Shaping a nanobody against a molybdopterin synthase subunit

A glutamate at the start of a helix, just after a loop glycine, is the landmark of this site on the molybdopterin synthase sulfur carrier subunit from Brevundimonas. Around it lie a largely hydrophobic patch of strands, several arginines and the target's C-terminal tail. Every structure and every effect on binding described here is computed, not measured.

Target sequence: MEIRILFLGELGARFGREHVLESTEVLTVQEVRRRLGDQVEGSAAVLTRPDVRLAVDQTVVPDTALVRPDQEVAVLPIYSGG

Starting nanobody (VHH): DVQLVESGGGLVQPGGSLRLSCAASGFTSSILLMGWFRQAPGKEREFIGAIDLGLRKAWYAYSEKGRFTISRDNSKNTLYLQMNSLRPEDTAVYYCAALVPSPTFSGKYDYWGQGTLVTVSS

Here is the predicted structure of the unmutated complex.
């Protein structure tokens, strides 16, 4: 059971476009950020930024949202004002 | 010169539709992401959605799910925002933005248009 991860824009160029998290359980978006930071070298500092958001099935969601293994998660930069 | 120019804004009644255009010119590198944002008077600029040009796939803010659609015409280097079922709270200046390759991640779109005003009122 796997969650498919897409890094968008320059994040993809920097960390690789596609990644997979192995999971048989439903995770929060917050836990997905943490596991990606552990798995993808150099990404933890970026994944903790408030202007880096996660989308589940093409909709940007808060960190408390749930992700099932059959869903797609995208990591995207959103303007933060600074 | 790199330019993003929005057009298509105007006055529309509640329940109506508009299609905004963003013409991109002068780019010498590949554009990675293009996005739409808006800013209502007295409010912070908010994200509407973005398209990843490599994946040809769009992502949307939760509040806009189902009403707005982002598309692109590759032959004209133009990004569109189709807005349906418009409400008075959609009144704002709408901005197009573009992200290009960079040696450092900034967390910001590199280029912005001047905006186009959409007014939704009876």
């Amino acid at each position: 059971m796997e969650i498919r991860i897409l890094f968008l824009g320059e994040l993809g160029a920097r960390f690789g476009r596609e990644h997979v998290l192995e999971s048989t359980e439903v995770l929060t978006v917050q836990e997905v950020r943490r596991r990606l930071g552990d798995q993808v070298e150099g990404s933890a500092a970026v994944l903790t930024r408030p202007d880096v958001r996660l989308a589940v099935d093409q909709t940007v969601v808060p960190d408390t949202a749930l992700v099932r293994p059959d869903q797609e998660v995208a990591v995207l930069p959103i303007y933060s004002g600074g | 010169d790199v330019q993003l120019v929005e057009s298509g804004g105007g006055l529309v009644q509640p329940g109506g539709s508009l299609r905004l255009s963003c013409a991109a010119s002068g780019f010498t590198s590949s554009i990675l992401l293009m996005g739409w944002f808006r800013q209502a008077p007295g409010k912070e600029r908010e994200f509407i959605g973005a398209i990843d040009l490599g994946l040809r796939k769009a992502w949307y803010a939760y509040s806009e799910k189902g009403r707005f659609t982002i598309s692109r015409d590759n032959s004209k280097n133009t990004l569109y925002l189709q807005m349906n079922s418009l409400r008075p709270e959609d009144t704002a200046v709408y901005y197009c933005a573009a992200l290009v390759p960079s040696p450092t991640f900034s967390g910001k779109y590199d280029y912005w248009g001047q905006g186009t005003l959409v007014t939704v009122s009876s």

Numbering runs sequentially along each chain, with no antibody scheme. In the starting design, L32 and L33 of CDR1 rest on target G9. In CDR2, D52 and K57 form salt bridges with target R17 and E72 respectively, while W59 lies on the strands. From CDR3, L99 meets target P77 and F105 reaches the helices. All swaps are in the binder, and each trial is compared with the incumbent, the best design so far.

Trial 1. What do A58D in CDR2 and S102T in CDR3 do?

Prediction: The variant binds far worse, and the incumbent stays. D58 keeps the backbone hydrogen bond to target Q58 and T102 gains a bond to target E10, but binder D52 loses its bond to the backbone of target G9. The added charge may unsettle CDR2, though neither swap is tested alone.

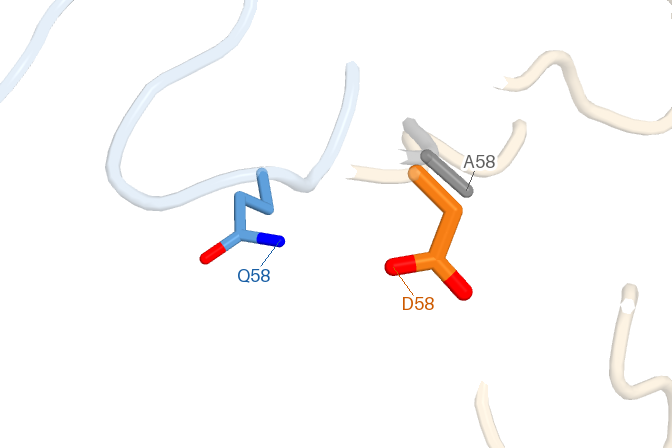
A58D beside target Q58, with the old side chain gray, the new one orange and the target's residues blue. Only one of the repeated predictions is pictured each time, with dashes for its possible hydrogen bonds; only those that persist from model to model count as bonds in the text.

Trial 2. How does CDR3 respond to F105G and K108E?

Prediction: The pair is tolerated, with about the same binding, and is not kept. F105 had covered target E10, L11, V46 and V52, and K108 had leaned on target Y79. Their replacements only graze the surface, which suggests that this packing is dispensable.

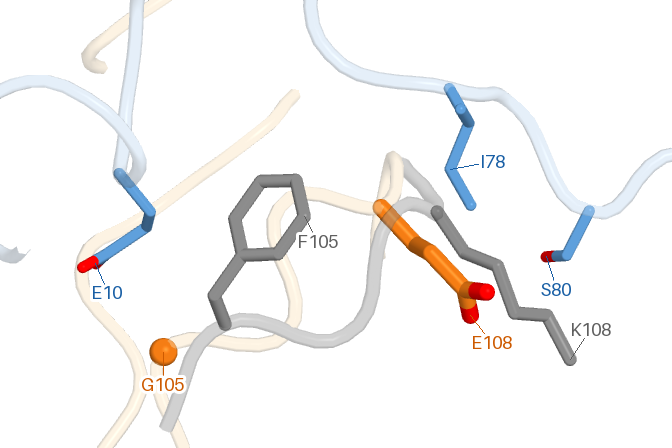
F105G and K108E near target E10, I78 and S80, with the old binder laid onto the new pose.

Trial 3. What if CDR2 takes D52Y, K57L and W59R?

Prediction: The set is severely damaging and is dropped. No reliable pose emerges, so the new contacts are unknown. The swaps remove the charges that paired with target R17 and E72, and put a charge where tryptophan covered target L8, A55 and A74. Any of these could be costly.

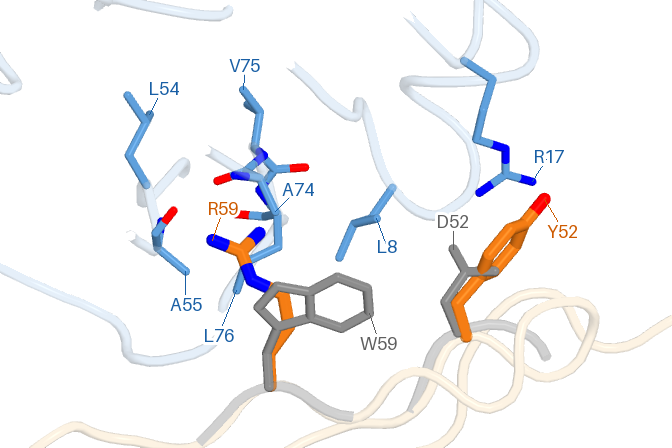
W59R and D52Y near target L8, R17, A55 and A74, with the variant laid onto the earlier design's pose.

Trial 4. What follows from A58I in CDR2 with L99F and S102R in CDR3?

Prediction: Binding is worse, so the incumbent remains. I58 retains the backbone bond to target Q58, F99 still sits on target P77, and R102, like serine, hardly meets target E10. Elsewhere, binder L32 leaves target E10 and binder D52 loses its bond to target G9, perhaps because the extra bulk shifts the loops.

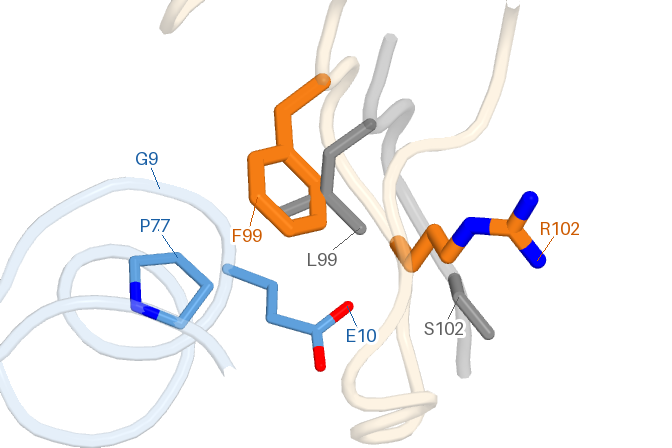
L99F and S102R with target G9, E10 and P77.

Trial 5. How do L33P, W59P and Y109L, one in each CDR, fare?

Prediction: They are very damaging and are discarded. The binder cannot be placed with confidence. L33 had rested on target G9 and P77 and W59 on the strands, while Y109 made little contact. Proline restricts the backbone and offers far less surface than tryptophan, so both shape and packing may suffer.

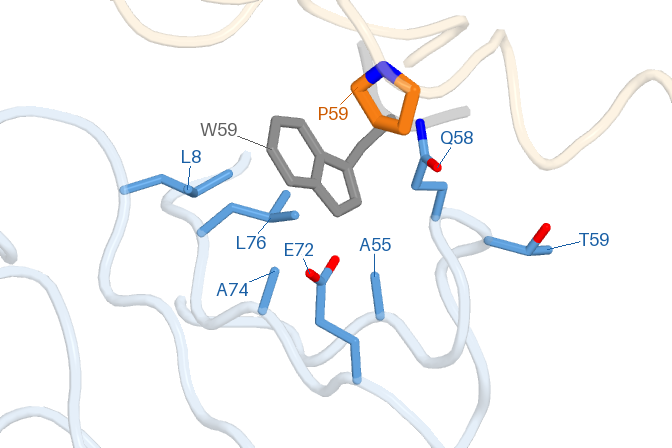
W59P near target L8, A55, Q58 and A74, with the variant laid onto the earlier design's pose.

Trial 6. What about L33V, D52H and S102R, again across the CDRs?

Prediction: This variant binds far worse and is set aside. Its pose is uncertain, leaving only the old contacts to reason from. Histidine lacks the negative charge that D52 offered target R17, and valine has less reach than leucine toward target G9 and P77. S102 had only brushed target E10.

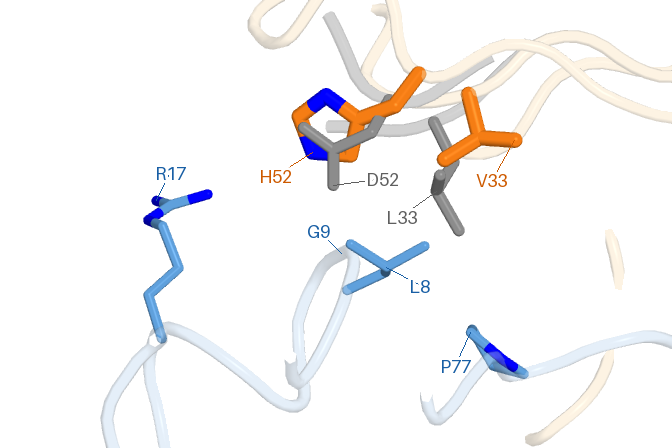
D52H and L33V with target L8, G9, R17 and P77.

Trial 7. What comes of A58L and W59L in CDR2 with L99Y in CDR3?

Prediction: The damage is large, and the incumbent stands. L58 loses the backbone bond to target Q58. L59 still meets target L8, A55 and Q58 but exchanges target A74 for L76. Y99 adds a hydrogen bond to target E10, which may be too little to offset a looser fit at CDR2.

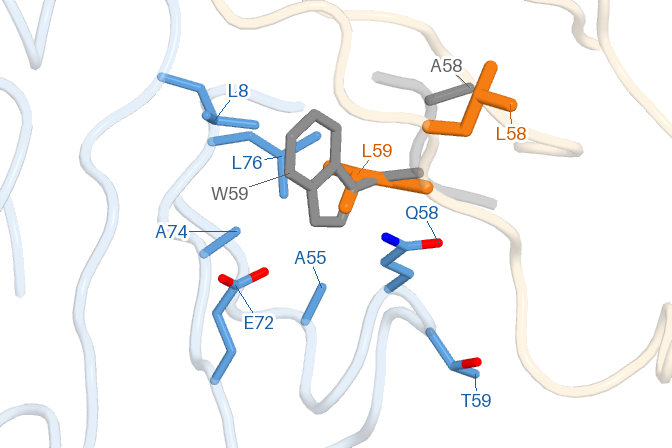
W59L and A58L with target L8, A55, Q58, A74 and L76.

Trial 8. Do L55I in CDR2 and F105L in CDR3 change anything?

Prediction: Binding is essentially unchanged, and neither swap is adopted. I55 stays against target R17 and also reaches target L6. L105 keeps target E10 and L11, trades target V46 and V52 for R14 and F15, and bonds through its backbone to target R49. Both positions seem to accept another hydrophobic shape.

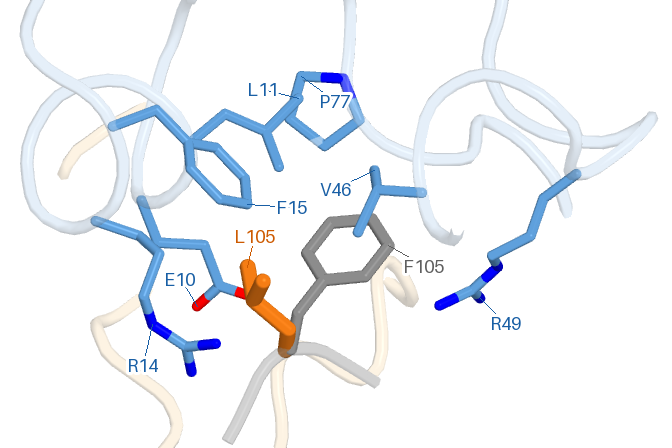
F105L with target E10, L11, R14, F15, V46 and R49.

Trial 9. What is the effect of L33V in CDR1 with K57S in CDR2?

Prediction: The pair makes binding far worse and is rejected. No trustworthy pose is found. Serine cannot reproduce the salt bridge from K57 to target E72, and valine may leave a gap over target G9 and P77. The share belonging to each swap is unknown.

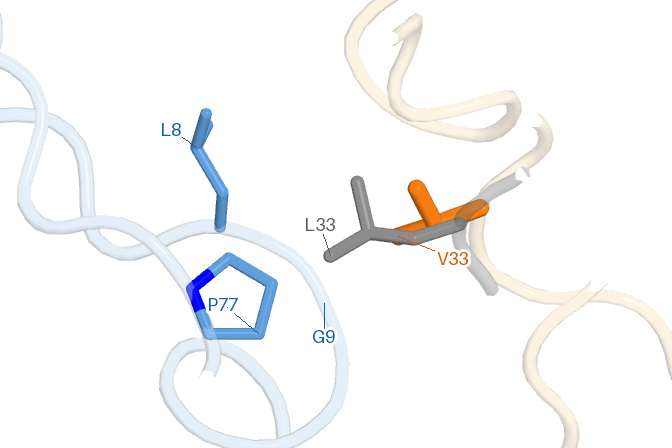
L33V with target L8, G9 and P77.

Trial 10. What happens with L33M in CDR1 and Y109W in CDR3?

Prediction: The pair is advantageous, and this variant becomes the incumbent. M33 keeps target G9 and P77 and extends to target L8. Where Y109 only skimmed the surface, W109 lies against target Y79 and hydrogen-bonds to the backbone of target P77, although binder F37 loses target Y79. Methionine's flexible reach and tryptophan's broad ring and NH donor could both contribute.

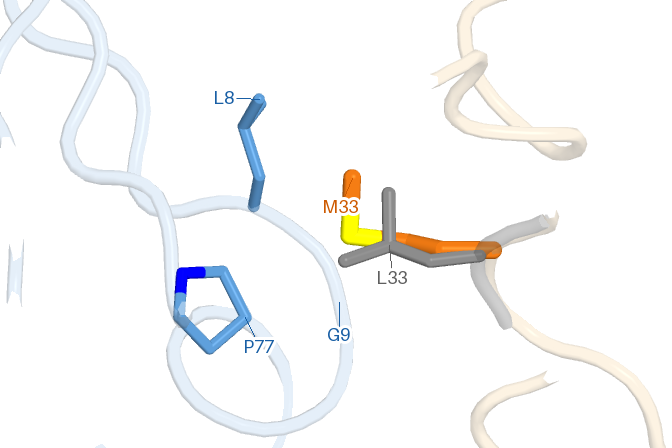
L33M with target L8, G9 and P77.

Trial 11. How does CDR3 fare with L99E, F105G and G107L?

Prediction: The variant binds better, and all three swaps carry forward in the new incumbent. E99 gives up target P77 for G9 and E10, and bonds to the backbone of target E10. Backbone NH groups at the start of a helix often welcome a carboxylate, which may explain why one glutamate suits a place beside another. G105 largely withdraws, while L107 takes over target E10, L11, R14 and V46 and also meets target Y79. Binder S102 gains a backbone bond to target E10.

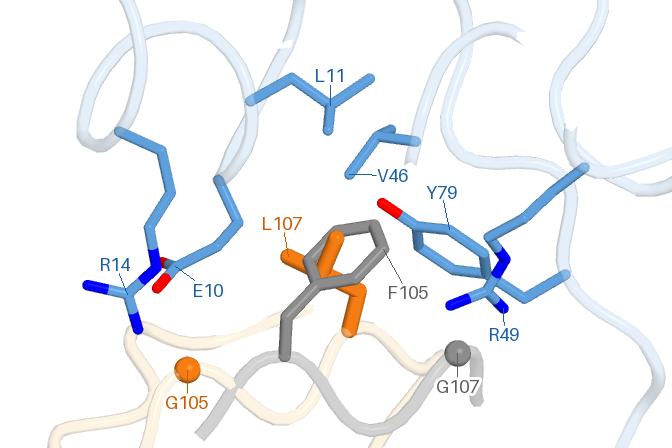
G107L and F105G with target E10, L11, R14, V46, R49 and Y79.

Trial 12. What do K57Y in CDR2 and G105Q in CDR3 bring?

Prediction: Binding is far worse, and the incumbent holds. Y57 spreads over target L6, L8, Q58, E72 and A74, and Q105 settles against target R14. However, the salt bridge to target E72 disappears, as does the one between binder D52 and target R17. Wider packing appears to be a poor substitute for these charge pairs.

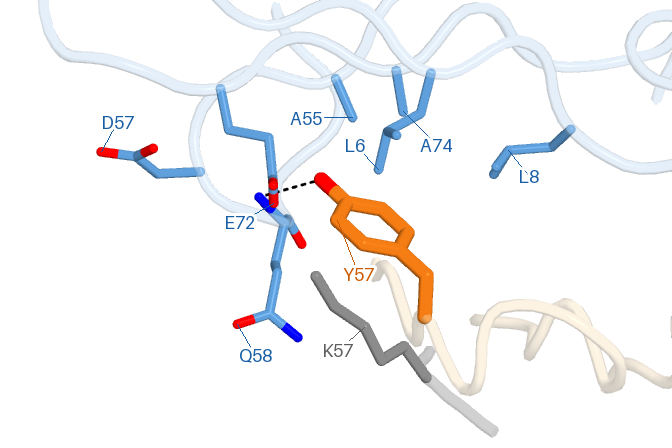
K57Y with target L6, L8, Q58, E72 and A74.

Trial 13. What if CDR1 takes L32I and M33E while CDR3 takes S102G?

Prediction: The combination is heavily damaging and goes no further. I32 and G102 preserve their predecessors' contacts, but E33 loses target L8 and G9, keeping only target P77. Binder W109 also loses its bond to target P77. A charge on this nonpolar patch is the likeliest cause, though it is not isolated.

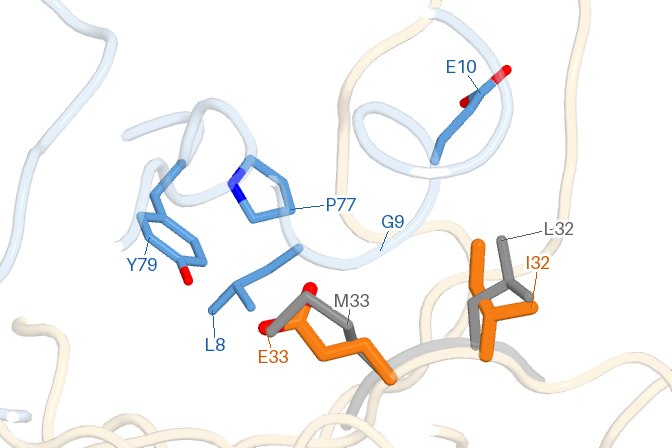
M33E and L32I with target L8, G9, E10, P77 and Y79.

Trial 14. Where do L32I, L55I and E99P, one in each CDR, lead?

Prediction: They lead to far worse binding and are not kept. Both isoleucines hold the old contacts, and L55I was tolerated in trial 8. P99 has no lasting contact with the target, forfeiting the packing on target G9 and E10 and the backbone bond. That loss, perhaps with a proline-stiffened loop, is a plausible reason.

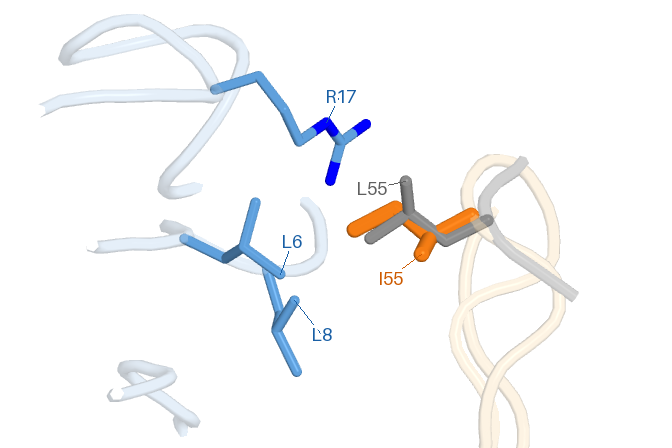
L55I with target L6, L8 and R17.

Trial 15. What results from E99G, G105A and S106N in CDR3?

Prediction: The set is damaging, leaving the incumbent in place. G99 loses the glutamate's hold on target G9 and E10. A105 gains packing on target R14, and N106 remains peripheral. As in trial 14, the decline accompanies removal of E99, which supports a role for its carboxylate.

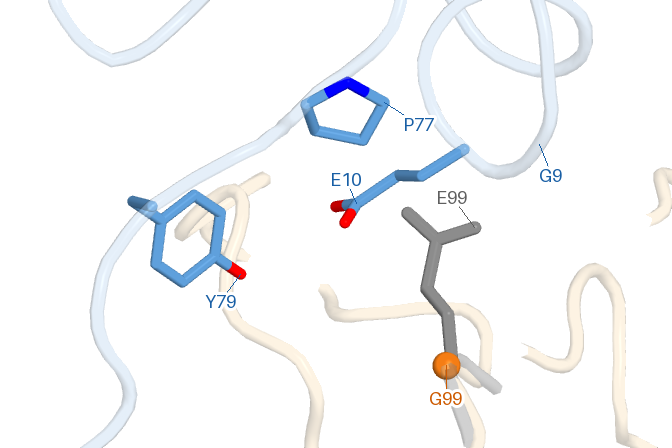
E99G with target G9, E10, P77 and Y79.

Trial 16. How do M33W in CDR1 and W59E in CDR2 compare with the incumbent?

Prediction: The variant binds far worse and is dropped. Its placement on the target is unresolved. Glutamate seems ill suited to the hydrophobic surface of target L8, A55, A74 and L76 that W59 covered, and tryptophan may be too large for the space M33 filled by target G9 and P77.

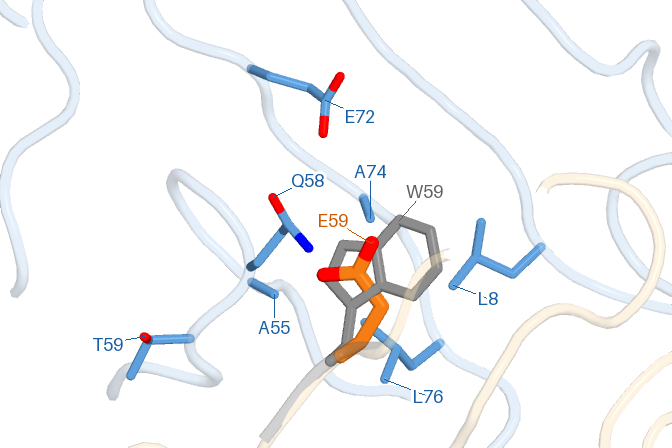
W59E near target L8, A55, A74 and L76, with the variant laid onto the earlier design's pose.

Trial 17. What about K57R in CDR2 with T104E and L107G in CDR3?

Prediction: The swaps are tolerated without clear gain, so the incumbent stays. R57 preserves the salt bridge to target E72 and hydrogen-bonds to target Q58, while E104 scarcely reaches target R14. G107 sheds the leucine's packing but forms backbone bonds to target E10 and I78, which may compensate.

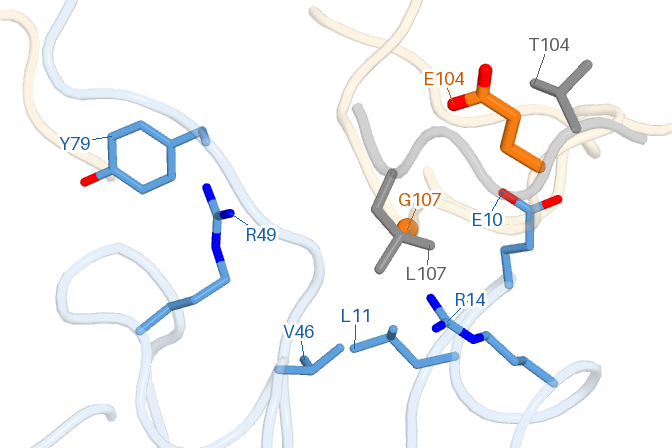
L107G and T104E with target E10, L11, R14, V46 and Y79.

Trial 18. What do R56G in CDR2 and G105R and L107G in CDR3 do?

Prediction: Binding stays about level, and the swaps are not adopted. Position 56 has no stable target contact before or after. R105 makes a backbone bond to target R14, and G107 again replaces side-chain packing with a backbone bond to target I78. This part of CDR3 seems to have several workable arrangements.

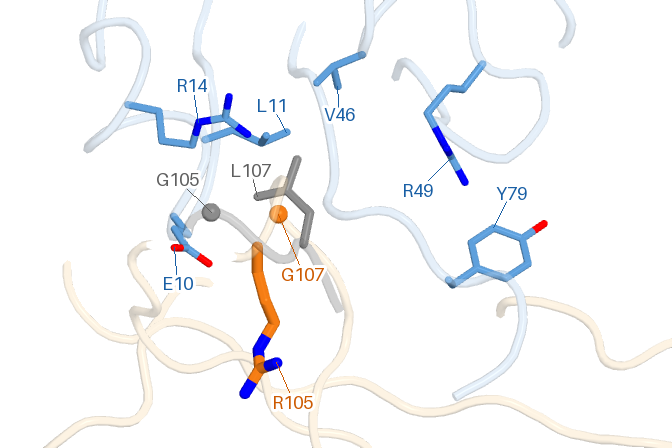
L107G and G105R with target E10, L11, R14, V46 and Y79.

The best design overall is the incumbent from trial 11, carrying L33M, L99E, F105G, G107L and Y109W. It is predicted to bind far better than the start, and its interface is modelled with confidence.

Final sequence: DVQLVESGGGLVQPGGSLRLSCAASGFTSSILMMGWFRQAPGKEREFIGAIDLGLRKAWYAYSEKGRFTISRDNSKNTLYLQMNSLRPEDTAVYYCAAEVPSPTGSLKWDYWGQGTLVTVSS

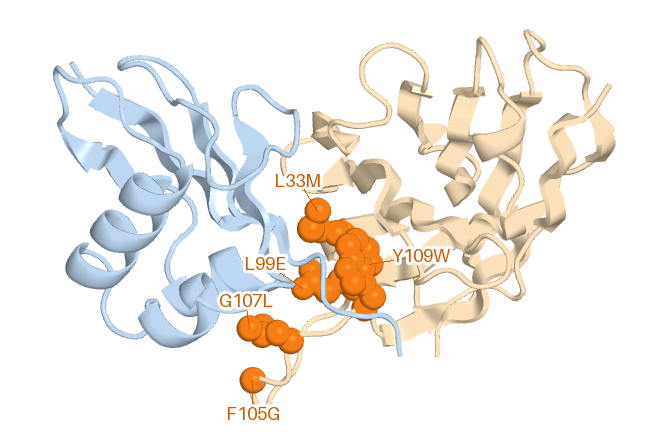
The whole final complex, with the target pale blue, the binder pale orange and the side chains that differ from the start as orange spheres.

The predictions favor a binder whose CDR2 combines charge pairs with a broad hydrophobic contact: aspartate at 52 for target R17 and the G9 backbone, lysine or arginine at 57 for target E72, and tryptophan at 59 over the strands. Beside them, they favor a small alanine at binder position 58, next to the backbone pairing of binder Y60 with target Q58 and V60. They also favor methionine at 33 against target L8, G9 and P77, glutamate at 99 facing the backbone of target E10, and tryptophan at 109 beside target P77 and Y79. Binder positions 105 and 107 appear more permissive.

Because the swaps come in groups, these preferences are inferences. On that footing, the predictions argue against charge or proline at binder positions 33 and 59, a shorter or much bulkier side chain at 33, bulk or charge at 58, and glycine or proline at 99. They especially favor keeping the CDR2 salt bridges, even when a replacement offers more packing.